Swapping residues in a minibinder against a putative secreted protein from Pseudomonadota

Target: MTPVQVSPSFFISSQIAPEDVTALAEQGFVALINNRPDGEAPDQPDSMDIEAAARAAGLAYLHAPMCGAEISLADVERIHDLTEQATGKVLGFCRSGARSMLGWALARSEDLPADELIALARGAGHDLSQWRSVFDARYAAHG

Starting binder: MSAEERIERIAEEMRRKGGKNAELAGALVEKARKRLAQGEDPEKVERELEEAFEQLIEEAEKLD

Backbone model:
Amino acid sequence: MTPVQVSPSFFISSQIAPEDVTALAEQGFVALINNRPDGEAPDQPDSMDIEAAARAAGLAYLHAPMCGAEISLADVERIHDLTEQATGKVLGFCRSGARSMLGWALARSEDLPADELIALARGAGHDLSQWRSVFDARYAAHG
Amino acid sequence: MSAEERIERIAEEMRRKGGKNAELAGALVEKARKRLAQGEDPEKVERELEEAFEQLIEEAEKLD
């Protein structure tokens, strides 16, 4: 797997394995966000095994699972806080990266306008244009 | 029925359909109330709120 850059500090990827974590740390990643619920595929690594590898390598770890587009406001806030506090690169992952892209965009929608979020997502290979109304509402609530 | 009453009924329906996304819908309702307070056209505000709820409920199908 290869991280795809979204912003200077946020990246997305498809599913990672615990064995990938050391290389990610060497690339300057300081946090991992897992947006994939456990048990979606028979060959999927468990979140807890990736978390153990992350802790052993000194990375922060957040499991914020999304079923399709469903994510709690609490998890959106955790993504926001982790990415804001990070002092290096943050990697979000799920099966393909699409849920991680949306979760980050929801977190940033409080401080970035929808057009920018949609453009950043497109640069990373994802179309979030159908989420514009939600992004606009969250931006207006804080802007 | 006033626009404020219709917005509250939309908000109540969204809470009933719920799930985790109900909390995200709160921002949509708050924006609608602010737009009404600022004098925007009530019919436009209501239509856009309903459209945003439909998108939220239908979700981005096929997210992986």

All structures here, and every gain or loss in binding, are computational estimates rather than measurements.

The first candidate is N21Q + E23Q, predicted to bind more weakly than the start. In the binder's second helix, N21 and E23 originally hydrogen-bond to the backbone of target I71 and L73. The variant has no reliable pose. Extra length at 21 or lost charge at 23 may disturb those bonds.

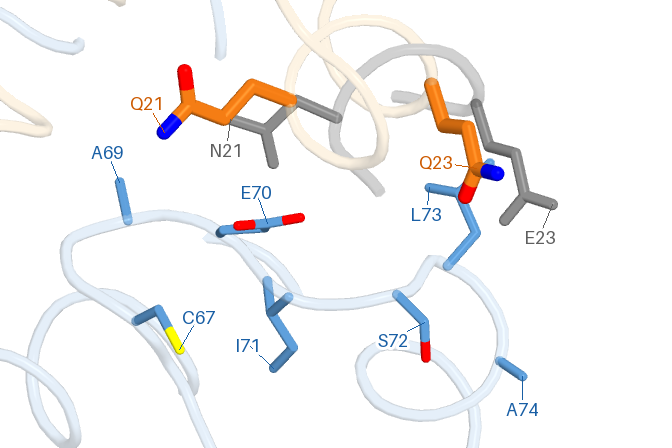
N21Q + E23Q near target E70, I71 and L73, with old side chains gray, new ones orange and target residues blue. In every panel, a dashed line is a polar contact in that particular model; the text counts only contacts that most of the models share.

N21I + E58R scores far better than the start in the predictions. I21 gives up the bond to target I71, makes a backbone hydrogen bond with A69, and rests against A69 and W131. Binder L24 also reaches I71. Position 58, in the third helix, has no steady target contact either way, so I suspect the hydrophobic fit at 21 matters more. This becomes the best design so far.

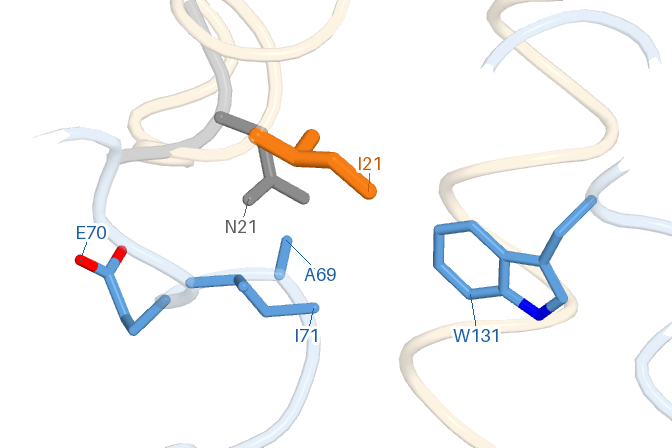
N21I beside target A69, E70, I71 and W131.

In silico, K20R + A60V + D64E should lower affinity sharply. Binder K20 lies against target E70 and S72, A60 against G68 and W131, and the terminal D64 forms a salt bridge with R95. All three replacements are larger, so crowding is plausible, but the model cannot place this variant with confidence.

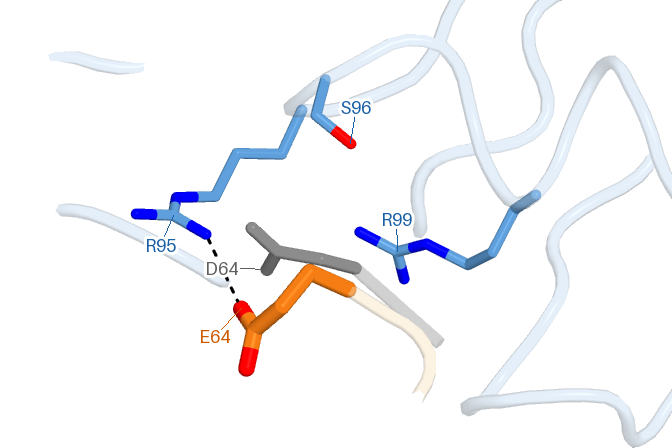
D64E near target R95, S96 and R99.

Think of L56I + I57L + D64R as a large predicted upgrade. In the third helix, I56 keeps the contacts with target W131 and V134, while L57 only grazes A69. R64 abandons the R95 salt bridge for G68, and binder K20 gains a salt bridge with target E70. Perhaps the tail's new position suits the whole interface better. All three swaps carry forward into the best design so far.

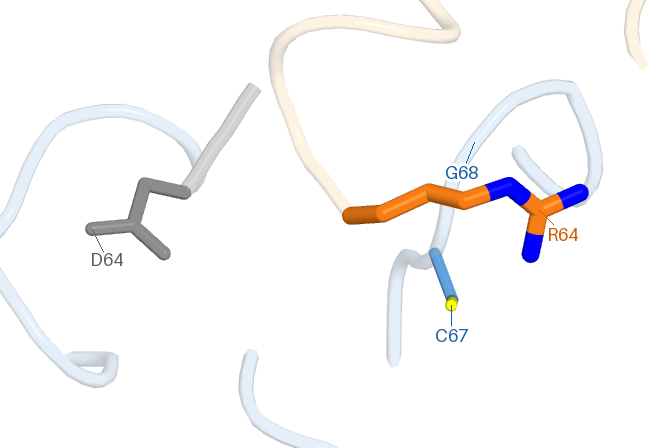
D64R near target C67 and G68, with the old binder laid onto the new pose.

The L24V + E59P + L63A variant loses much of its predicted affinity and has no dependable pose. Binder L24 normally covers target I71, L73 and V76, and L63 meets R99 and L102. Smaller side chains probably leave gaps, while proline may distort the third helix where E59 meets target Q130 and W131.

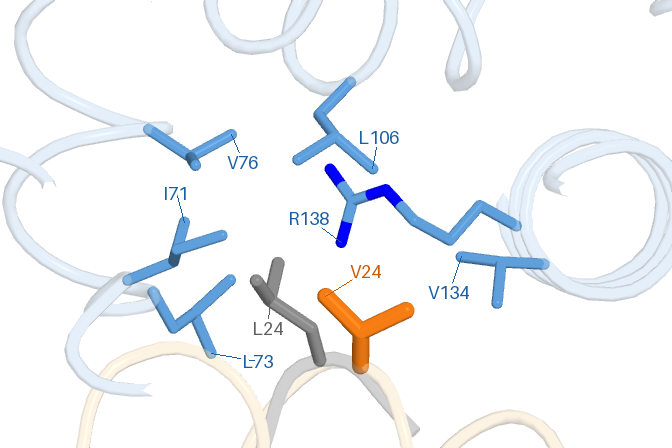
L24V near target I71, L73 and V76, with the variant laid onto the earlier design's pose.

With K20R + A27S in place, computed binding falls steeply. Arginine keeps the charge but may not reproduce K20's fit against target E70. Serine adds a hydroxyl where the second helix sits against target A137 and R138. The pose is too uncertain to tell which matters.

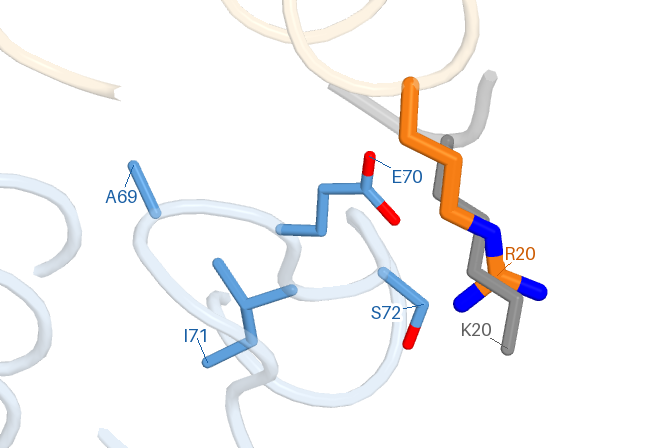
K20R beside target E70, I71 and S72.

I21M + E23D + Q55E is modelled to bind more weakly than the best design so far. M21 keeps the contacts with target A69 and W131 and adds I71. However, the shorter D23 hardly reaches target L73, and E55, in the third helix, loses the hydrogen bond to target Q130. Those losses may outweigh the additions.

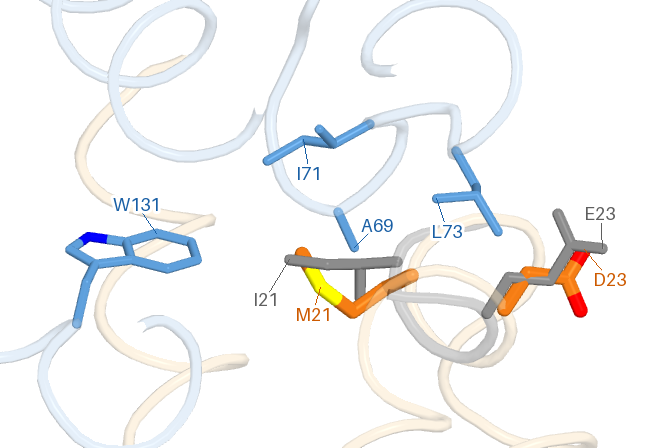
I21M + E23D near target A69, I71, L73 and W131.

L24F + L57K comes out far worse in the predictions, with no trustworthy pose. An aromatic ring may be too bulky for leucine's space among target I71, L73 and V76. Binder L57 scarcely meets the target, though a charge there could unsettle the binder itself.

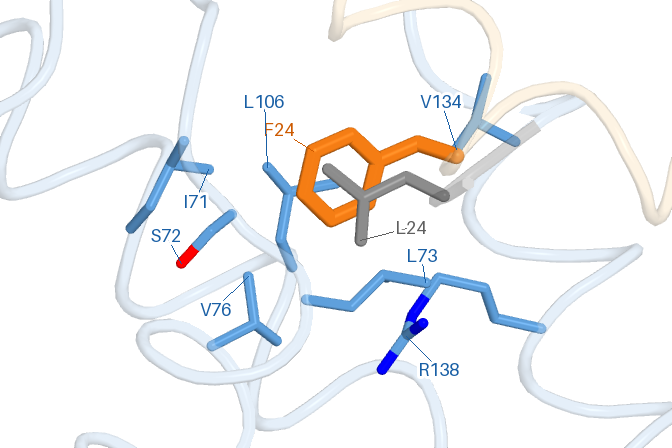
L24F among target I71, L73, V76 and L106.

I56L + E61K + R64D should lower affinity, according to the model. Binder position 56 still meets target W131 and V134, and 61 still only brushes G68. D64 leaves G68, restores the salt bridge to target R95 and hydrogen-bonds to the backbone of R95 and S96. Attractive as those contacts look, they do not explain the decline.

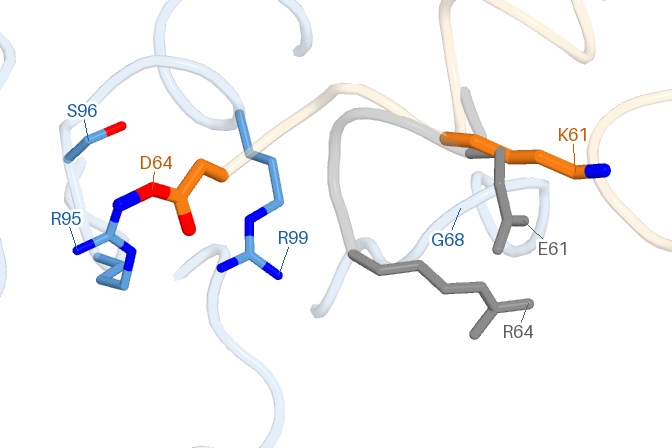
R64D + E61K near target G68, R95, S96 and R99, with the old binder laid onto the new pose.

K20H + E23Y + E59L amounts to a large predicted downgrade, and its pose is unresolved. Histidine is shorter than lysine and mostly neutral, so it probably loses the salt bridge to target E70. The other swaps remove binder charges beside target L73 and beside Q130 and W131, and could also contribute.

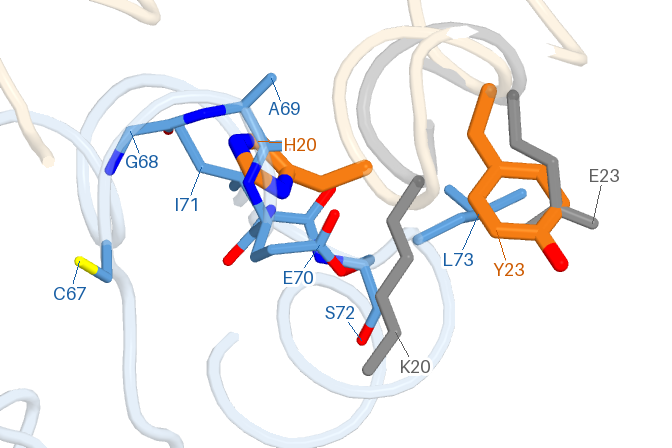
K20H + E23Y near target E70, S72 and L73, with the variant laid onto the earlier design's pose.

The G18D + L28S + Q55L variant is expected to lose a great deal of affinity. No convincing pose emerges. Serine likely cannot fill binder L28's place against target S133, V134 and A137, and leucine's side chain cannot hydrogen-bond to Q130. Replacing G18, in the first helix and just within reach of target A69, may add strain.

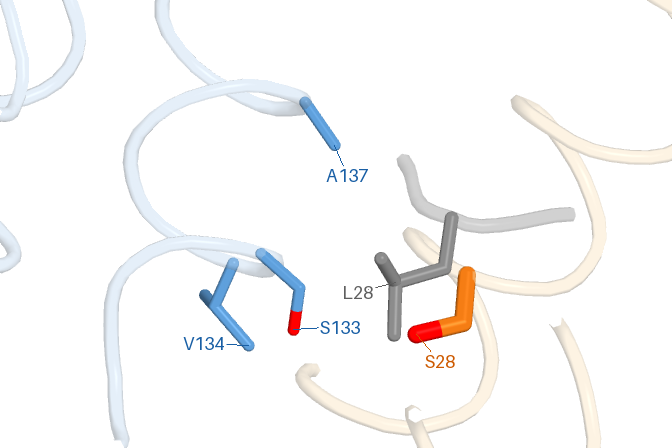
L28S near target S133, V134 and A137, with the variant laid onto the earlier design's pose.

With I21W + A27Q + E59M, predicted binding drops heavily and the pose becomes unreliable. Tryptophan may overfill the space between target A69 and W131, as may glutamine against A137 and R138. Methionine also removes the binder's charge beside target Q130 and W131.

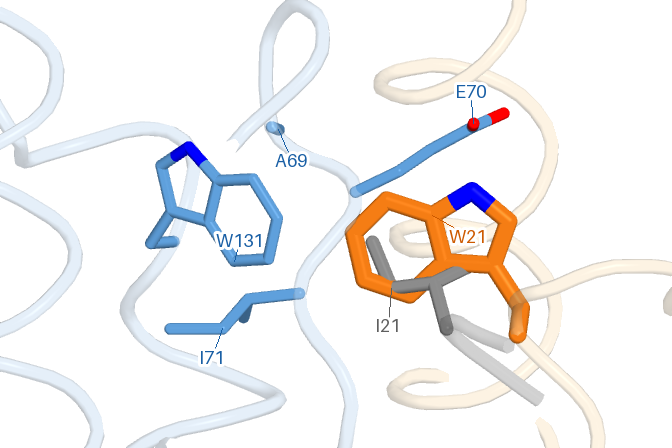
I21W beside target A69, I71 and W131.

For I21N + R64I, the computed interaction is far weaker than in the best design so far, with no settled pose. Asparagine makes the contact with target A69 and W131 polar, and isoleucine removes the positive charge beside G68. This fits a preference for a hydrophobic residue at 21, though the tail swap could share the blame.

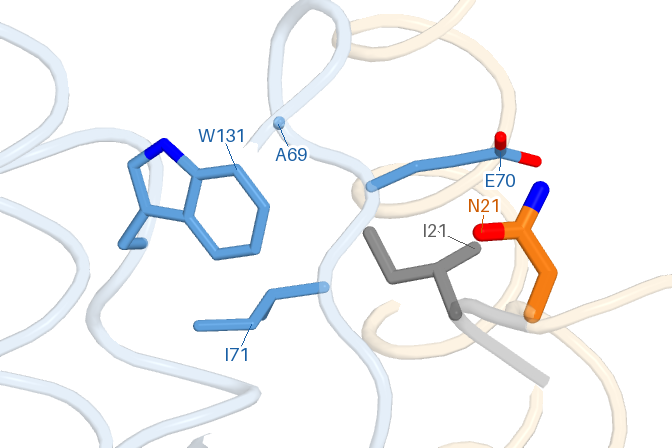
I21N beside target A69, E70, I71 and W131.

I21L + L63F + R64K ranks better in the predictions. L21 preserves the contacts with target A69 and W131. In the binder's tail, F63 keeps R99 and L102, adds A98, L128 and W131, and makes a backbone hydrogen bond with G68, while K64 lies against C67 and G68. The ring filling a largely hydrophobic pocket is my likeliest explanation, though no swap is tested alone. This is now the best design so far.

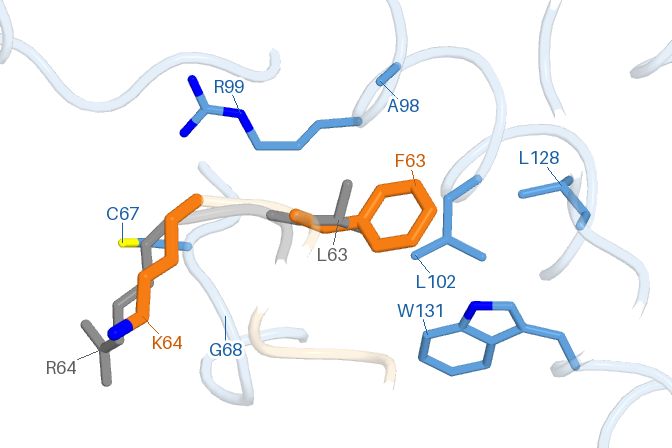
L63F + R64K among target C67, G68, A98, R99, L102, L128 and W131.

In silico, G18N + L21E should cut affinity drastically, and the binder has no credible placement. Glutamate brings a charge against target A69 and W131, close to the acidic E70, which is probably costly. Losing the binder's glycine near A69 may also matter.

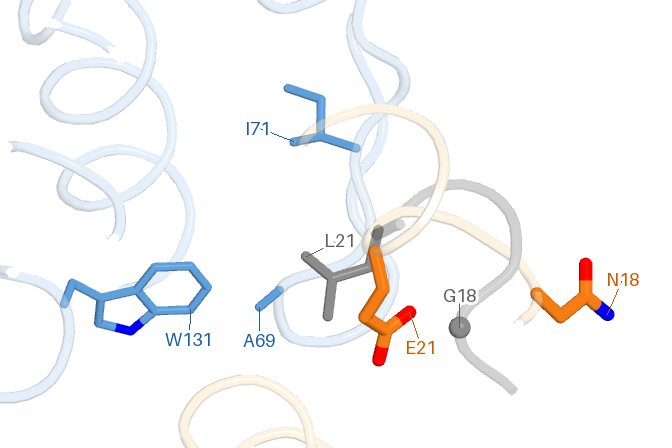
G18N + L21E near target A69, I71 and W131.

Count I56L + K64D as a major predicted downgrade. L56 still meets target W131 and V134, and D64 regains the R95 salt bridge. Meanwhile, binder F63 loses its backbone bond to target G68, Q55 its bond to the Q130 backbone, and K31 its contact with A137. Reaching R95 may pull the tail out of position, but D64 always returns together with L56, so their effects cannot be separated.

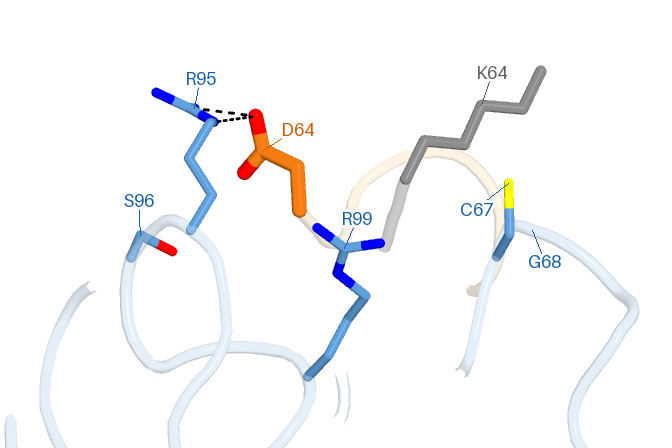
K64D near target C67, G68, R95, S96 and R99.

The L21K + E23Q + L24Q variant loses heavily in predicted affinity and has no reliable pose. Two binder leucines become polar, one facing target A69 and W131, the other I71, L73, V76 and L106. Burying those groups is probably unfavorable, and E23Q also changes the residue beside target L73.

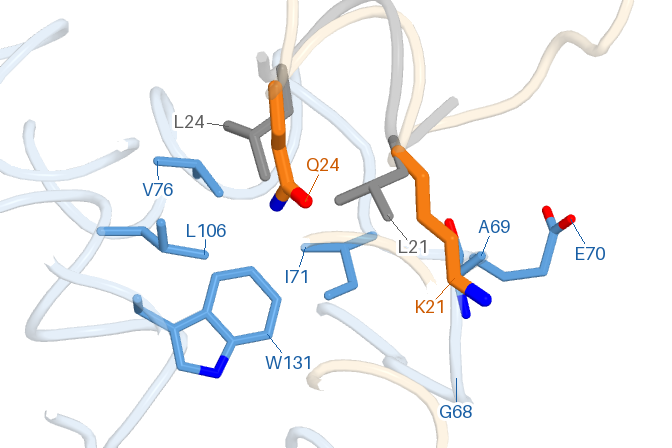
L21K + L24Q near target A69, I71, V76, L106 and W131, with the variant laid onto the earlier design's pose.

The best design overall carries N21L + L56I + I57L + E58R + L63F + D64K. It is predicted to bind far better than the start, with a confidently modelled interface.

Final binder: MSAEERIERIAEEMRRKGGKLAELAGALVEKARKRLAQGEDPEKVERELEEAFEQILREAEKFK

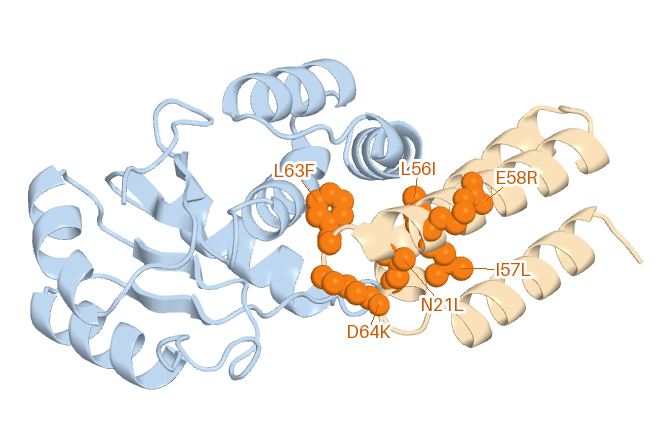
The final complex, with the target pale blue, the binder pale orange and side chains that differ from the start as orange spheres.

So what does this target want? Since the swaps come in groups, preferences at single positions remain inferences. The predictions favor a hydrophobic core of binder contacts: leucine or isoleucine at 21 against target A69 and W131, leucine at 24 against I71, L73, V76 and L106, leucine at 28 and isoleucine at 56 around V134, and phenylalanine at 63 reaching L102, L128 and W131.

Around that core, they favor binder K20 pairing with target E70, E23 beside L73, Q55 hydrogen-bonding to Q130, E59 beside W131, small alanines at 27 and 60, and lysine or arginine at 64 beside G68. They disfavor variants with polar residues at 21, 24 or 28, large rings at 21 or 24, proline in the third helix, or an acidic residue at 64, even when it forms a salt bridge with target R95.